Q: What is the target?

A: A chemoreceptor zinc-binding domain-containing protein from Aquificota, possibly just one domain of it.

Q: Here are the starting sequences.

Target: MVDVKFYMAQHELYIKRLKRAIESRGDFAYKECCRDTKENCCAFGQTFYREIMPNLEEFPEPIREVILQIEKVHCEFHEIGKQIDSKNPDEALVKKMQDISLTLYQLLMKLERMLIGVEKV

Nanobody binder: QVQLVESGGGLVRTGGSLRLSCAASGSIHNILIIKWYRQAPGLQREWIATIFNSEYIEYASSVEGRFTGSRENEETVYLYLNNLEPEDTAVYYCEVFELSSSRRYWGQGTQVTVSS

Where do they meet?

A: At the target's N-terminus, its helix-and-loop stretch from Glu51 to Ile63, and its C-terminal end from Met114 onward. Nanobody numbering is sequential along the chain. All structures and binding effects here are computed rather than measured.

Q: The binder's Ile33, in CDR1, rests against target Glu58. In CDR3, Ser102 hydrogen-bonds to target Asn55 and Arg104 forms a salt bridge with Glu58. Tell me whether swapping Ile33 to Ser, Ser102 to Thr and Arg104 to Pro affects binding.

A: It seems to: predicted binding weakens, and the mutant has no reliable placement on the target. Losing the salt bridge may matter, but the swaps can't be separated.

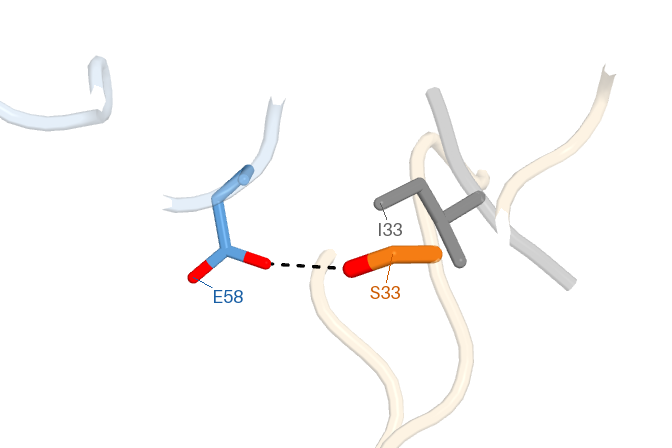
Ile33 to Ser beside Glu58, with the old side chain gray, the new one orange and the target's residues blue. Dashes in these pictures mark polar contacts in a single prediction; only those that persist from model to model count as bonds in the text.

Q: Binder Ile31, in CDR1, grazes target Met1. Would Ile31 to Arg be considered affinity-maturing?

A: No, predicted affinity stays about flat. Arg lies against Met1, while the binder's own Glu58 comes near the like-charged target Glu61. The effects may cancel. The starting design stays.

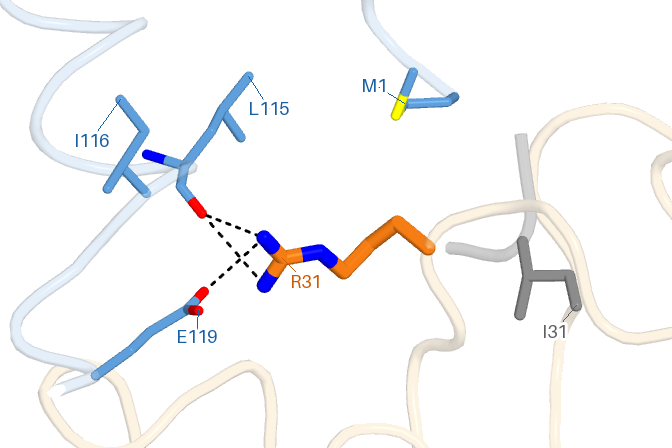
Ile31 to Arg, with target Met1, Leu115, Ile116 and Glu119.

Q: Binder Glu55, in CDR2, only brushes target Gly117. What would you expect from Glu55 to Val?

A: Expect stronger binding, probably. Val settles against Gly117, although binder Ile33 slips away from target Glu58. A compact, uncharged side chain may suit the exposed backbone of a glycine better than a carboxylate does. This becomes the best design so far.

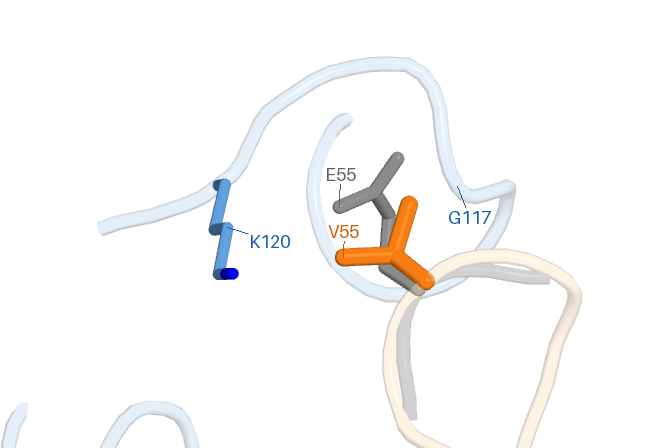
Glu55 to Val, with target Gly117 and Lys120.

Q: Binder Ile33 now hardly reaches target Glu58. True or false: Ile33 to Asn strengthens binding.

A: True, predicted binding improves. Asn hydrogen-bonds to both the backbone and the side chain of Glu58, so its amide likely satisfies polar groups that Ile cannot. Asn33 joins Val55 in the best design so far.

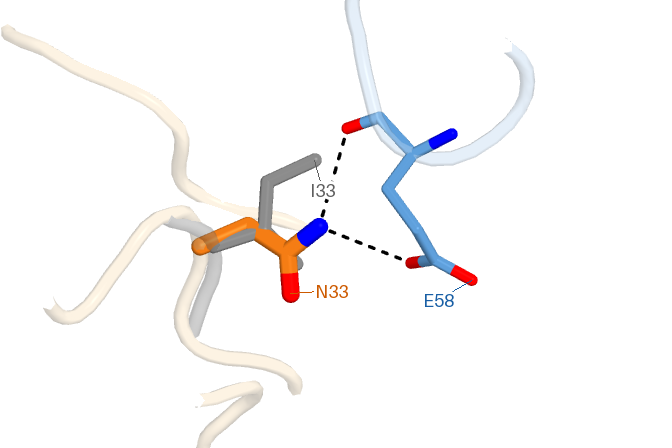
Ile33 to Asn, with target Glu58.

Q: Alongside Asn33's bonds, binder Leu32 contacts target Glu58 and Phe59, and Phe52, in CDR2, contacts Met1, Phe59, Pro60, Ile63 and Leu115. Tell me whether Leu32 to Phe, Asn33 to Lys and Phe52 to Leu together affect binding.

A: They seem to: modelled binding weakens. Phe32 adds Met1, and Lys33 keeps the backbone bond and forms a salt bridge with Glu58. But Leu52 retains only Met1 and Pro60, and binder framework Glu74 loses its hydrogen bond to Met1. Poorer coverage of the hydrophobic patch may outweigh the gains.

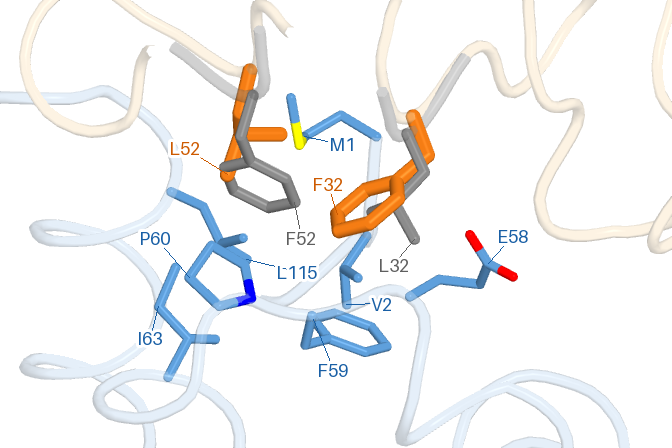
Phe52 to Leu and Leu32 to Phe, with target Met1, Glu58, Phe59, Pro60, Ile63 and Leu115.

Q: Take binder Leu32 alone, against target Glu58 and Phe59. Would Leu32 to Gln mature affinity?

A: No, it sharply erodes predicted affinity. Gln touches Met1 and Phe59 and hydrogen-bonds to Val2's backbone, but leaves Glu58. The new bond apparently can't replace leucine's nonpolar fit.

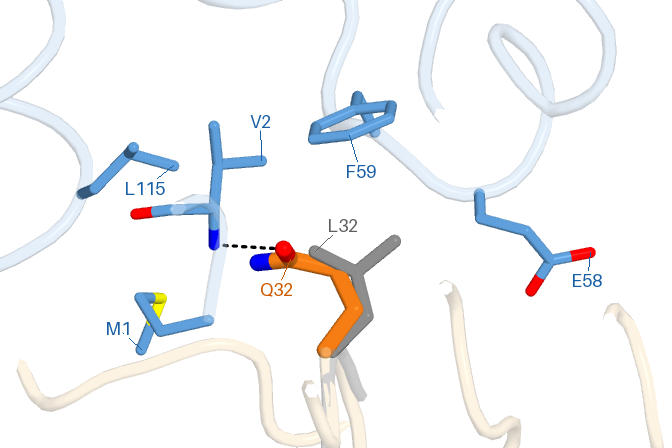
Leu32 to Gln, with target Met1, Val2, Glu58, Phe59 and Leu115.

Q: Binder Tyr56, in CDR2, covers target Pro60, Pro62 and Ile63, and Ser100, in CDR3, skims Glu51. What would you expect from Tyr56 to Trp and Ser100 to Lys, with Leu32 to Tyr?

A: Expect much weaker binding, likely. Trp56 adds Lys120 and Lys100 still only skims Glu51. Tyr32 keeps Phe59 but loses Glu58, and binder Phe52 and Glu74 lose Met1. The ring at 32 may be too bulky, though it isn't tested alone.

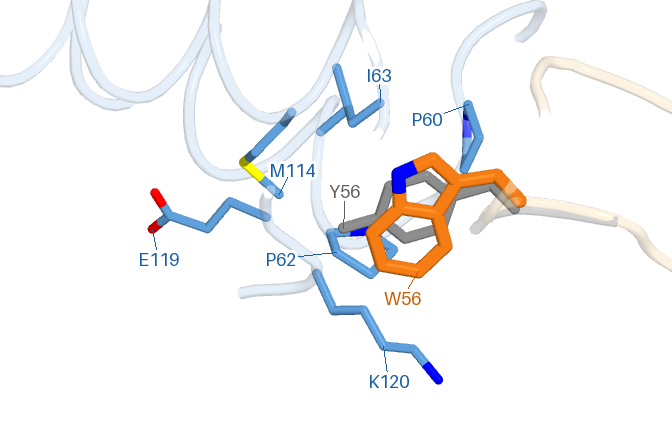
Tyr56 to Trp, with target Pro60, Pro62, Ile63 and Lys120.

Q: Binder Asn33 hydrogen-bonds to target Glu58. True or false: Asn33 to Pro strengthens binding.

A: False; predicted binding gets weaker. Pro cannot donate hydrogen bonds and scarcely meets Glu58. Binder Leu32, Phe52 and Leu99 also lose contact with Glu58, Met1 and Val2 respectively, suggesting a wider shift.

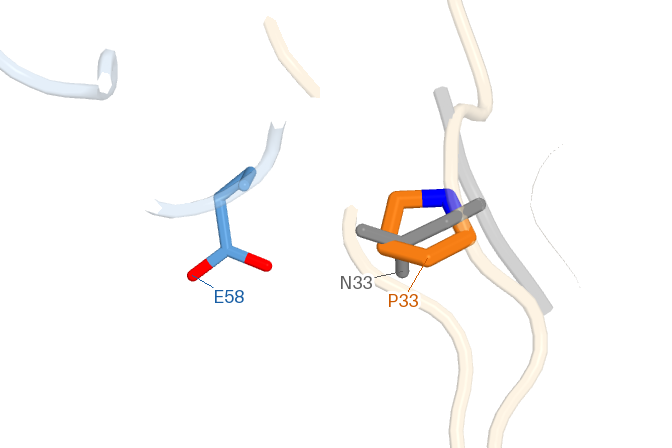
Asn33 to Pro, with target Glu58.

Q: Binder Phe52 spans target Met1, Phe59, Pro60, Ile63 and Leu115. Tell me whether Phe52 to Trp affects binding.

A: It doesn't appear to in the predictions. Trp keeps Phe59 and Pro60 and hydrogen-bonds to Glu58's backbone, while binder Leu99 gains Phe59. Giving up Met1, Ile63 and Leu115 may even the trade. The best design so far keeps Phe52.

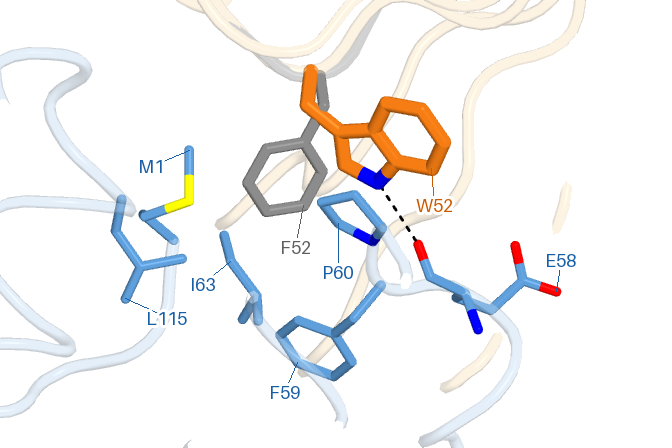
Phe52 to Trp, with target Met1, Glu58, Phe59, Pro60, Ile63 and Leu115.

Q: Binder Ile31 and Ser54 lightly touch target Met1 and Gly117 respectively. Would Ile31 to Phe and Ser54 to Glu, together with Phe52 to Trp, be affinity-maturing?

A: Yes, predicted affinity matures. Trp52 makes the same contacts as when swapped alone, Phe31 remains marginal, and Glu54 holds no lasting contact. Binder Asn30 gains a backbone hydrogen bond with Met1 as Glu74 loses its own, Asn53 gains Gly117, and Leu99 gains Phe59. Trp52 alone was neutral, so the benefit may come from the loops resettling. All three swaps enter the best design so far.

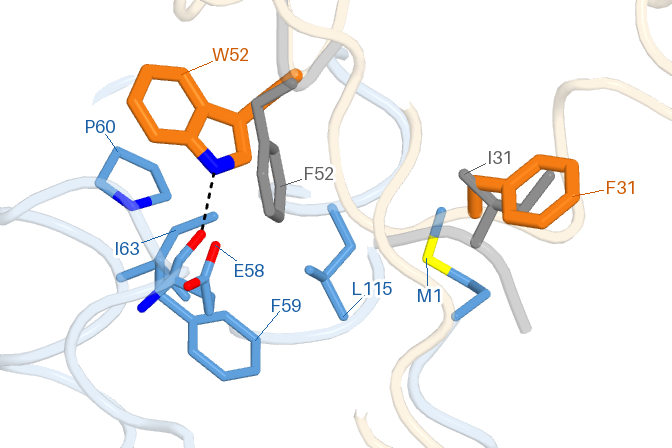
Phe52 to Trp and Ile31 to Phe, with target Met1, Glu58, Phe59 and Pro60.

Q: Binder Asn53, in CDR2, hydrogen-bonds to the backbones of target Met114 and Leu115 and touches Gly117. What would you expect from Asn53 to Leu?

A: Expect far weaker binding, likely. Leu touches Met1 and Leu115 but cannot make those bonds. Binder Val55 loses Gly117 and Tyr56 loses Pro62 and Ile63, so Asn53 probably anchors the loop.

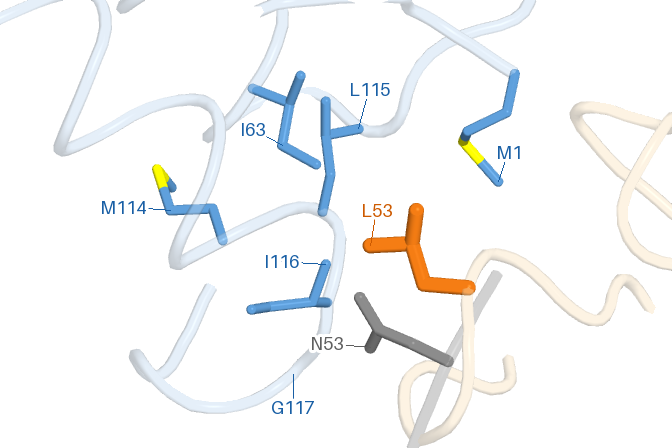
Asn53 to Leu, with target Met1, Met114, Leu115 and Gly117.

Q: Binder Leu32 meets target Glu58 and Phe59, Val55 now meets Gly117 and Lys120, and Ser102 bonds to Asn55. True or false: Leu32 to Thr, Val55 to Tyr and Ser102 to His strengthen binding.

A: False; predicted binding gets much weaker. Those contacts all persist, and His102 adds a hydrogen bond to target Arg50's backbone. The contacts don't explain the drop.

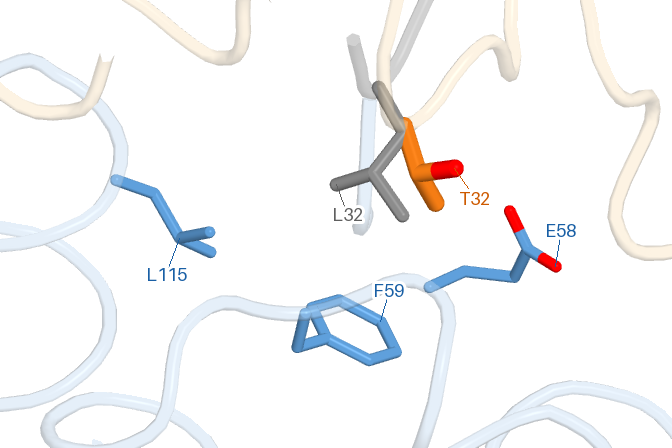
Leu32 to Thr, with target Glu58, Phe59 and Leu115.

Q: Binder Asn30 has its backbone bond with target Met1, and Tyr56 covers Pro60, Pro62, Ile63 and now Met114. Tell me whether Asn30 to Leu and Tyr56 to Met, with Leu32 to Tyr, affect binding.

A: They seem to: computed binding weakens greatly. Leu30 disengages, Tyr32 moves from Glu58 and Phe59 to Leu115, and Met56 trades Pro62 and Met114 for Val121. Binder Asn33 and Trp52 each lose a bond to Glu58, suggesting a disturbed fit that no single swap can be blamed for.

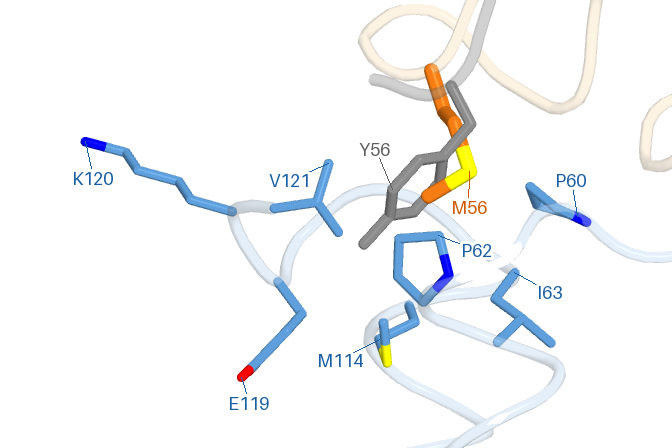
Tyr56 to Met, with target Pro60, Pro62, Ile63, Met114 and Val121.

Q: Binder Phe97, in CDR3, lies against target Asn55 and Glu58, and Leu32 and Asn33 also engage Glu58. Would Leu32 to Met, Asn33 to Met and Phe97 to His mature affinity?

A: No, predicted affinity falls steeply, and no dependable bound arrangement emerges. Changing so much around Glu58 at once may be the cause.

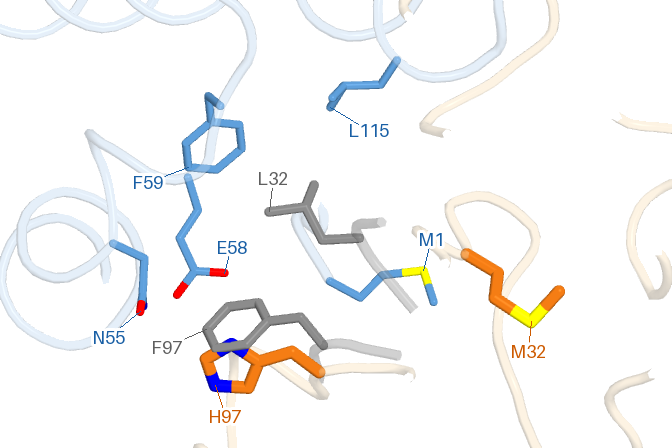
Phe97 to His and Leu32 to Met, with target Asn55, Glu58 and Phe59.

Q: Back to binder Asn53, bonded to the backbones of target Met114 and Leu115. What would you expect from Asn53 to His?

A: Expect much weaker binding, likely. His keeps the Leu115 bond and touches Ile116, but loses Met114. Binder Val55 loses Lys120, and Tyr56 gains Val121 but again loses Pro62 and Ile63. Polarity alone seems insufficient without asparagine's size and geometry.

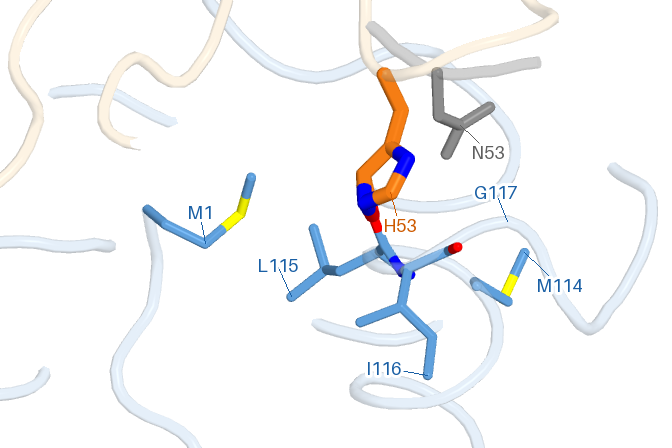
Asn53 to His, with target Met114, Leu115, Ile116 and Gly117.

Q: Binder Asn30 holds target Met1, Leu32 meets Glu58 and Phe59, and Asn33 bonds to Glu58. True or false: Asn30 to Val, Leu32 to Glu and Asn33 to Ser strengthen binding.

A: False; modelled binding is far weaker. Val30 keeps the backbone bond, and Glu32 bonds to the backbones of Met1 and Val2 and still touches Phe59. But Glu32 leaves Glu58, and Ser33 makes no stable contact. As with Gln32, bonds to the N-terminus apparently don't compensate.

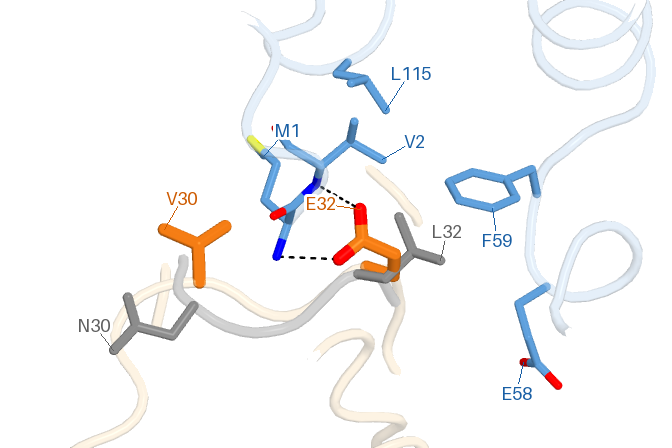
Leu32 to Glu and Asn30 to Val, with target Met1, Val2, Glu58 and Phe59.

Q: Which design is best overall?

A: The one carrying Ile31 to Phe, Ile33 to Asn, Phe52 to Trp, Ser54 to Glu and Glu55 to Val. It is predicted to bind far better than the start, with moderate confidence in the interface.

Final sequence: QVQLVESGGGLVRTGGSLRLSCAASGSIHNFLNIKWYRQAPGLQREWIATIWNEVYIEYASSVEGRFTGSRENEETVYLYLNNLEPEDTAVYYCEVFELSSSRRYWGQGTQVTVSS

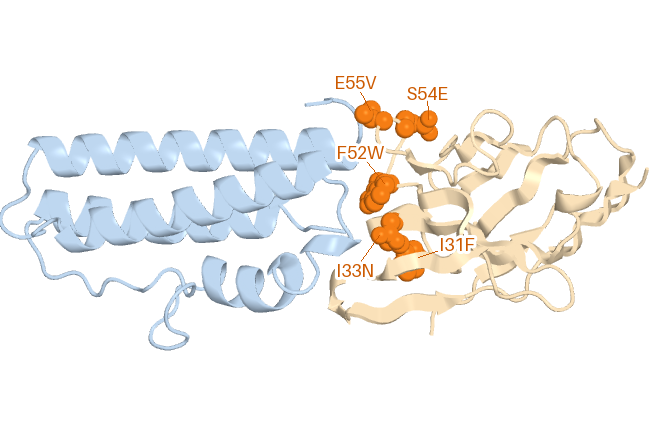
The whole final complex, target pale blue and binder pale orange, with side chains that differ from the start as orange spheres.

Q: What does this target want from a binder?

A: The predictions favor surrounding target Glu58 with hydrogen bonds from binder Asn33 and Trp52 and salt bridges from Lys35 and Arg104. They favor nonpolar cover for target Phe59, Pro60, Pro62 and Ile63, supplied by binder Leu32, Leu99 and aromatic rings at 52 and 56. The target's C-terminal end suits Asn53's small amide and a compact, uncharged Val55. Binder Phe97 and Ser102 hold target Asn55, and Asn30's backbone holds Met1.

The changes to avoid are Leu or His at binder position 53, Pro at 33 and Gln at 32. Every mutant replacing Leu32 fares worse in the predictions, though only Gln is tested alone. An added contact is no guarantee of a gain, especially when it displaces existing ones.